Interviewer: The target is a winged helix-turn-helix domain-containing protein from an Actinomycetes bacterium, possibly just one domain of it: MDGQSAELTPTEFKLLYTLAQQPGRVATRDELLQKIWGRRETHRDRTVDVFVGRLRDKIDRRASKHTFVQTRYGVGYKLEAVPK

The starting design is an 82-residue minibinder: MSREEVIRYFQDIFLVLLIIAYEMTGVSEEARREFRRLFKEFYEAVEEAEEDPEALREAARILERMMRYLIRLRRELEKEKQ

The predicted pose of the binder on its target:
Amino acid sequence: MDGQSAELTPTEFKLLYTLAQQPGRVATRDELLQKIWGRRETHRDRTVDVFVGRLRDKIDRRASKHTFVQTRYGVGYKLEAVPK
Amino acid sequence: MSREEVIRYFQDIFLVLLIIAYEMTGVSEEARREFRRLFKEFYEAVEEAEEDPEALREAARILERMMRYLIRLRRELEKEKQ
């Protein structure tokens, strides 16, 4: 705890907030790209996937019993506590 | 601490509180809506906090409200176990 802060960047915090406003509901990659980066995905844009990975890693450092950022393959991501 | 450092510290506290809230079982949908509202208020305050010290103070007040709310909910859920 002492010096192991998650230290979310502004973009990572915005991603967490966006997922948290629709808990349990899958946010599509296009929705996330538009809401956070203001653009539409056209082809093989991995921006959302990269930032989700960073967010997931930082949350896992703070949570001992659950994971929170869940992947719905082919669709997107959602925030839901699932036991490890 | 600089203002930016305080903002990061508040965000880190908020993340811990959010984890606690999401790991709680038996929480009503009404309580979940309240957490979403608190998160929205906190997020908006933090966006303004770098340039507006009153927004930073507002963010602190929101953290306190969330902590008090979680303590109350935990107490209520423990009473239901008896």

Where do they meet?

Designer: Binder helix 1 runs from the target loop around L8, past target L16 and I59, to target H66, F68 and L79. Helix 2 lies against target F13 and Y17. All structures and outcomes here are computed predictions, not measurements. Each variant mutates the baseline, the best binder so far, and only an improvement is carried forward.

Interviewer: Tell me whether I19V with Y22L and F39Y affects binding.

Designer: It seems to: predicted binding weakens sharply. In the baseline, I19 and Y22 share target F68, while F39 covers target F13 and Y17. The variant shrinks the first two and adds a hydroxyl to the third, but it has no reliable placement to show which matters.

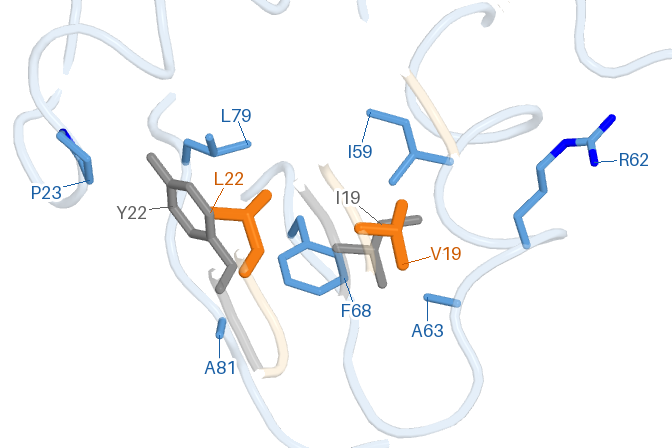
I19V and Y22L near target I59, F68 and L79, with old side chains gray, new ones orange and target residues blue. In every panel, a dashed line is a polar contact in that particular model; the description keeps to bonds found in a majority of the models.

Interviewer: Is R8Q with I19A and K40R bad news for binding?

Designer: Yes, modelled binding suffers badly. R8 hydrogen-bonds to the backbone of target L8, I19 meets target I59 and F68, and K40 rests on target Y17. Alanine may leave too little hydrophobic surface at 19, though the new contacts are uncertain.

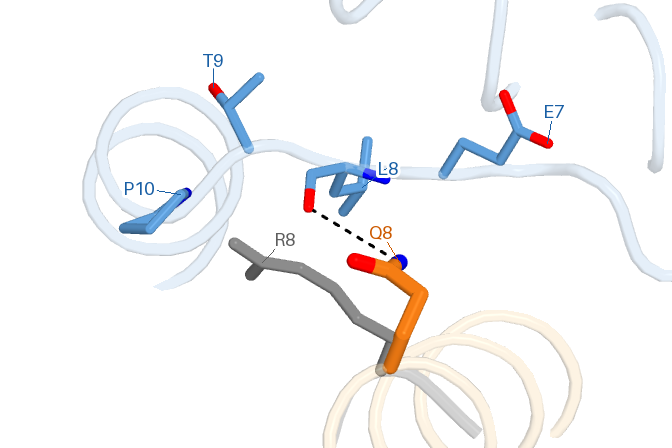
R8Q beside target E7 and L8.

Interviewer: Is the E23W, R36Y variant tighter or looser than the baseline?

Designer: Far looser, by prediction, with no convincing docked position. E23 hydrogen-bonds to target H66, and R36 lies against target Q21 and P23. Bulky rings may fit poorly where these flexible, charged side chains sit.

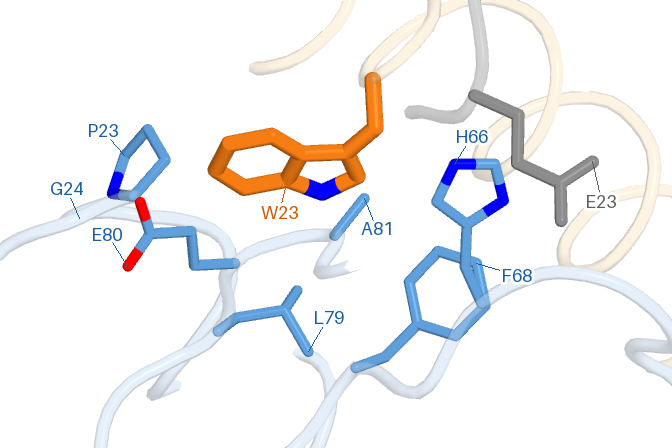
E23W laid onto the earlier pose, near target H66 and F68.

Interviewer: What do E23K and K40S do to affinity?

Designer: They greatly reduce predicted affinity. Lysine cannot accept a hydrogen bond from target H66 as glutamate can, and serine is probably too short to cover target Y17. Either could explain why no clear complex emerges.

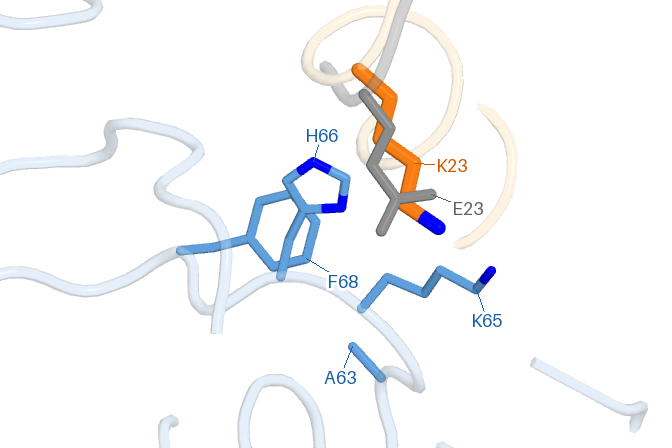
E23K near target K65, H66 and F68.

Interviewer: Does combining R8Q, Q11R and I19V affect binding?

Designer: It seems to: predicted binding improves, and this becomes the baseline. Q8 keeps the backbone bond to target L8 and adds contact with target E7. R11 reaches target P10 as well as F13, while the smaller V19 keeps target A63 and F68 but leaves I59 and R62.

Binder D12 also trades its salt bridge with target R62 and backbone bond to target A6 for backbone bonds to target E7 and L8. A better grip on that loop may explain the gain, but no single mutation can be credited.

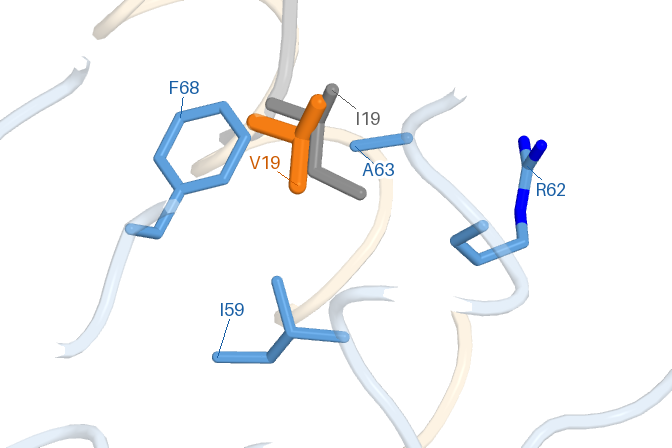
I19V among target I59, R62, A63 and F68.

Interviewer: Are R36V and V46W bad news?

Designer: Yes, computed binding falls steeply, and the placement becomes unreliable. On helix 2, R36 only grazes target P23, while V46 sits against target F13. Tryptophan may be too large for that space.

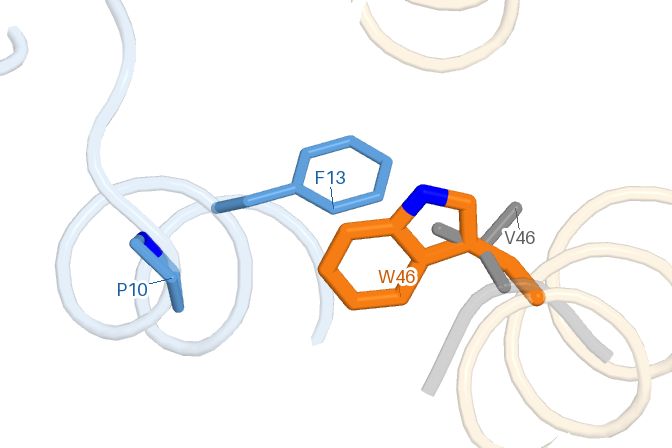
V46W beside target P10 and F13.

Interviewer: Tighter or looser with R11A and D12W?

Designer: Much looser, as modelled. Alanine lacks the long chain that R11 lays over target P10 and F13. Tryptophan removes the carboxylate suited to the backbone of target E7 and L8. No dependable arrangement replaces these contacts.

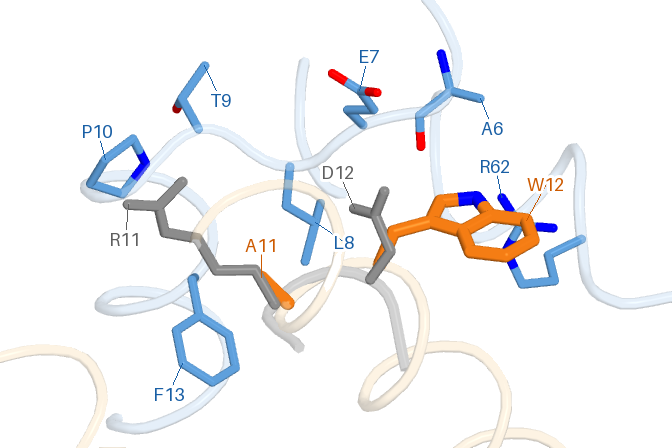
D12W and R11A near target E7, L8, P10 and F13.

Interviewer: What happens to affinity with D12Y, L15V and L18R?

Designer: It is predicted to drop a long way, leaving the geometry unresolved. Besides altering D12 at the loop, this shortens L15, which meets target L8 and I59. It also puts a charge where L18 meets target L16 and L79, and burying one there is probably costly.

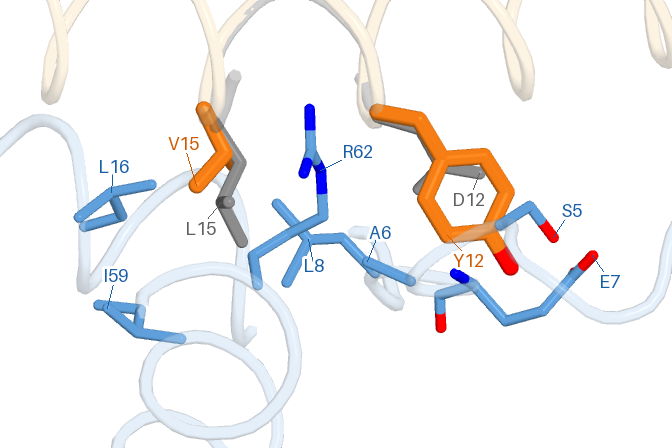
D12Y and L15V laid onto the earlier pose, near target E7, L8 and I59.

Interviewer: Tell me whether R11W, F14Y and V16P change binding.

Designer: They seem to: modelled binding is far weaker, and the binder shifts. W11 leaves target P10 and F13 for a patch including target L8 and I59. Y14 keeps target L16 but loses F13 and Y17, and P16 loses target R62. Binder Q8 gives up its backbone bond too. Proline may distort helix 1, or tryptophan may pull it out of register.

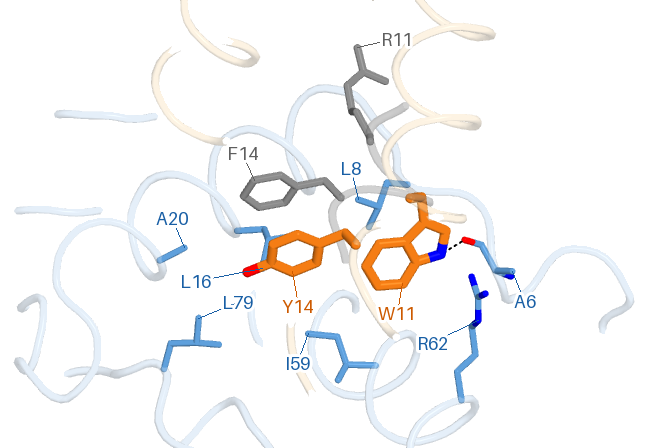
R11W and F14Y near target L8, L16 and I59, with the old binder laid onto the new pose.

Interviewer: Frankly, do R36E and F39Y hurt?

Designer: Yes, heavily, in the prediction. R36 and F39 only brush target P23 and Y17, respectively, and the variant cannot be placed reliably, so the contacts don't explain it.

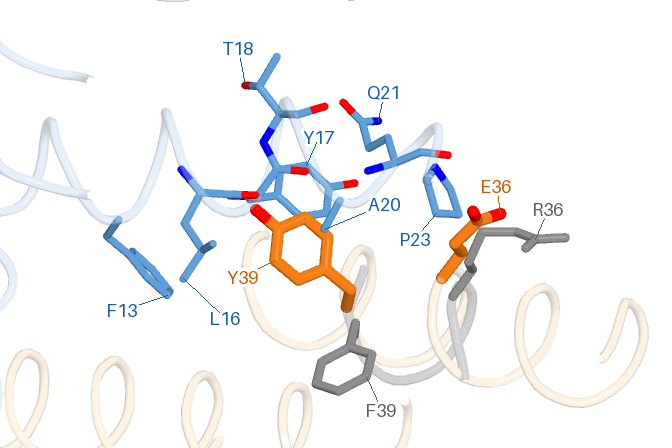
R36E and F39Y laid onto the earlier pose, near target Y17, Q21 and P23.

Interviewer: Is E23A with K40E tighter or looser?

Designer: Predicted to be far looser. A23 still touches target F68 but loses the hydrogen bond to target H66. E40 stays on target Y17 with its charge reversed. Either change could outweigh a new bond from binder Y22 to the backbone of target A20.

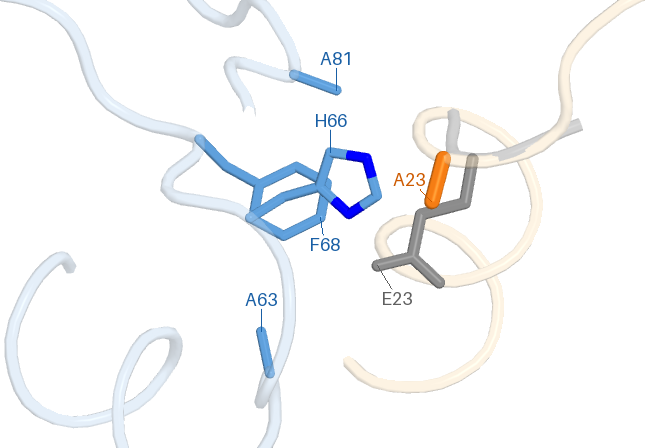
E23A beside target H66 and F68.

Interviewer: What do L15A, K40E and I71E do to affinity?

Designer: They reduce computed affinity. A15 only skims target L8, L16 and I59, where leucine sat snugly, and binder E47 loses target F13. E40 still meets target Y17. Position 71, on helix 3, has no lasting target contact either way, so any effect there may come through the binder's fold.

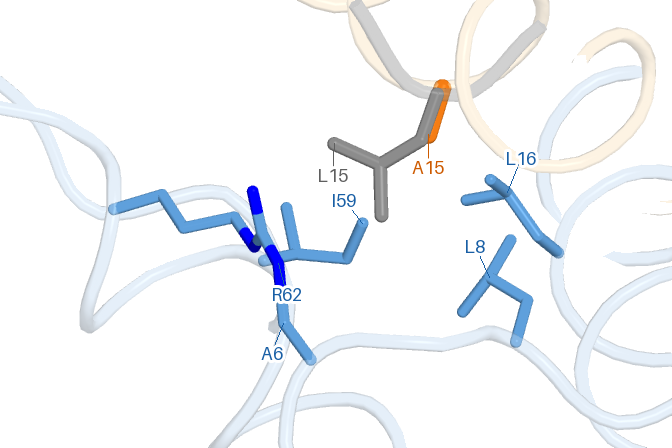
L15A facing target L8, L16 and I59.

Interviewer: Do F14I, Y22H and E47P affect binding?

Designer: Apparently: predicted binding weakens greatly, with no trustworthy fit. F14 spans target F13, L16 and Y17, Y22 meets target F68 and L79, and E47 touches target F13. Losing a ring, adding polarity and putting proline in helix 2 could each contribute.

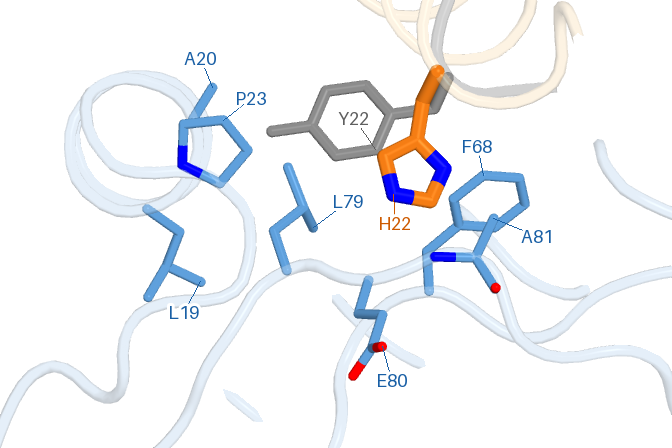
Y22H laid onto the earlier pose, near target P23, F68 and L79.

Interviewer: Is R11I with L15G bad news?

Designer: Yes, modelled binding suffers severely, and the new contacts are unclear. Isoleucine lacks arginine's reach toward target P10 and F13. Glycine removes the side chain facing target L8 and L16, and may loosen helix 1.

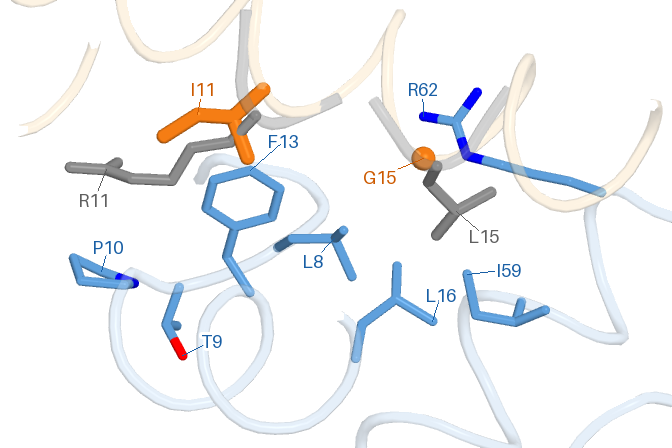
L15G and R11I near target L8, P10, F13 and L16.

Interviewer: Against the baseline, is L15A with Y22L tighter or looser?

Designer: Tighter, by prediction, so both mutations join the baseline. L22 gives up target P23 but keeps target F68 and L79, a hydrophobic pair that suits leucine. A15 only brushes target M1, L8 and L16. Smaller side chains might let the helix settle better, though the contacts don't show why. Each mutation also appears in an earlier losing variant, so context seems to matter.

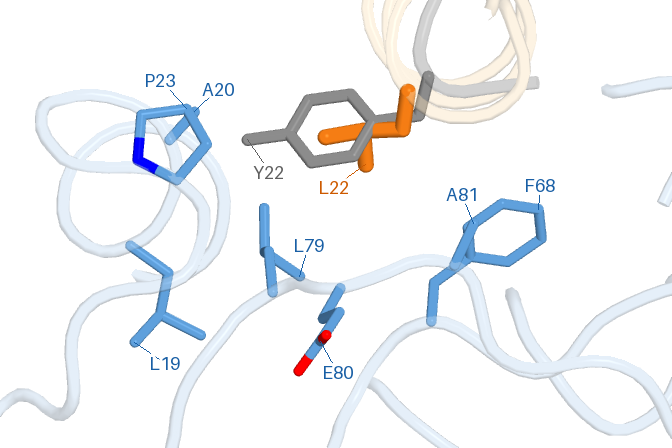
Y22L near target P23, F68 and L79.

Interviewer: What do F14V and Y43H do to affinity?

Designer: They cut predicted affinity sharply. V14 keeps target F13 but loses L16 and Y17, while H43 keeps target K14 and Y17 but loses F13. Binder V46 loses target F13 too. New contacts from binder R36 and F39 apparently cannot replace the larger rings.

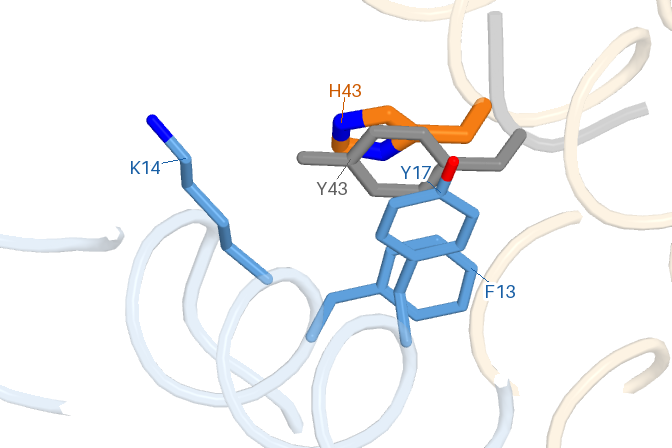
Y43H beside target F13, K14 and Y17.

Interviewer: Tell me whether R11L, V19I and K40E affect binding.

Designer: They seem to: computed binding is much weaker, with no settled arrangement. R11 now covers target L8, P10 and F13, which leucine may not manage. The other mutations add bulk by target F68 and reverse a charge by target Y17, so the cause stays open.

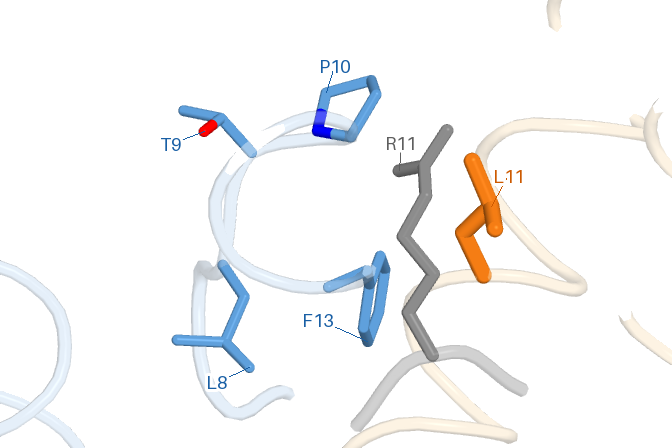
R11L near target L8, P10 and F13.

Interviewer: Do F14M and E23I spell trouble?

Designer: Yes, predicted binding suffers greatly. M14 holds target F13 but not L16 or Y17. I23 still lies against target H66 and F68, but its side chain cannot hydrogen-bond. Binder L18 picks up target F13 and Y17, seemingly without making up the loss.

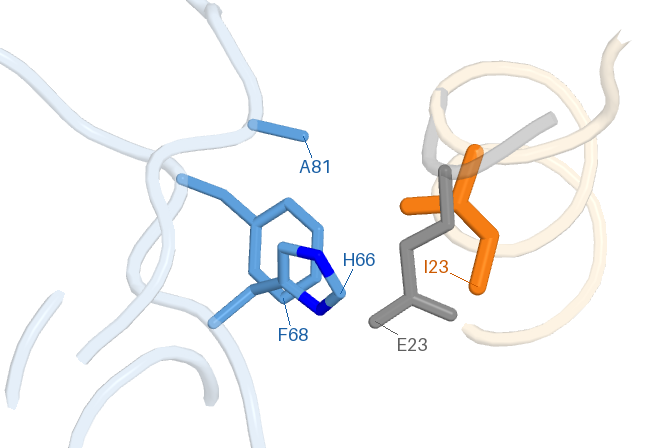
E23I beside target H66 and F68.

Interviewer: Tighter or looser with Q8K, F14Y and V19F?

Designer: Far looser, as modelled. K8 loses target E7 and the backbone bond to target L8. Y14 keeps phenylalanine's partners, and F19 extends from target F68 to L16 and I59. The lost bond, added hydroxyl or extra bulk may outweigh that wider contact.

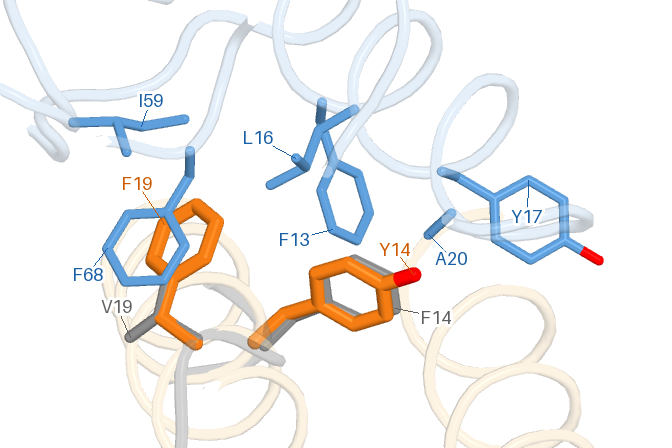
F14Y and V19F near target F13, L16, Y17, I59 and F68.

Interviewer: Which design is best overall?

Designer: The one carrying R8Q, Q11R, L15A, I19V and Y22L, predicted to bind far better than the start, with a confidently modelled interface: MSREEVIQYFRDIFAVLLVIALEMTGVSEEARREFRRLFKEFYEAVEEAEEDPEALREAARILERMMRYLIRLRRELEKEKQ

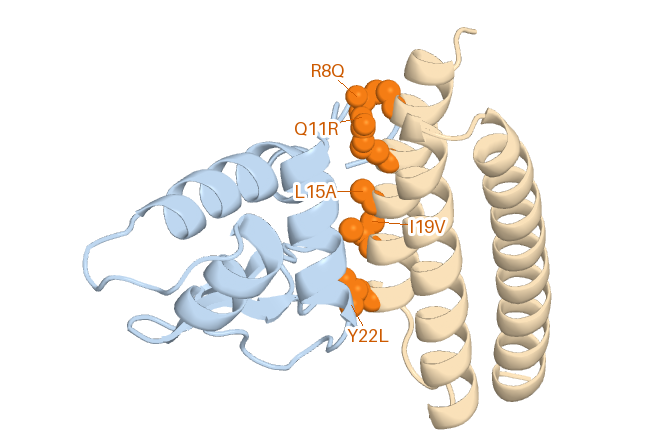
The final complex, with the target pale blue, the binder pale orange and side chains that differ from the start as orange spheres.

Interviewer: So what does this target want from a binder?

Designer: The mutations come in groups, so each preference is an inference. The predictions favor polar anchors at both ends of helix 1's contact face: Q8 and D12 bonding to the backbone around target L8, and E23 bonding to target H66. They also favor a long R11 across target P10 and F13.

Around target F13 and Y17, they favor aromatic F14 and Y43, supported by K40, V46 and E47. Along target L16, F68 and L79, they favor modest aliphatic side chains, L18, V19 and L22, with room for a small A15 nearby.

They disfavor proline or glycine in the contacting helices, charge at 18, charge reversal at 23 or 40, and big rings at 11, 12, 19, 23 or 46. Keeping the hydrogen bonds and existing aromatic cover appears to matter more than adding bulk.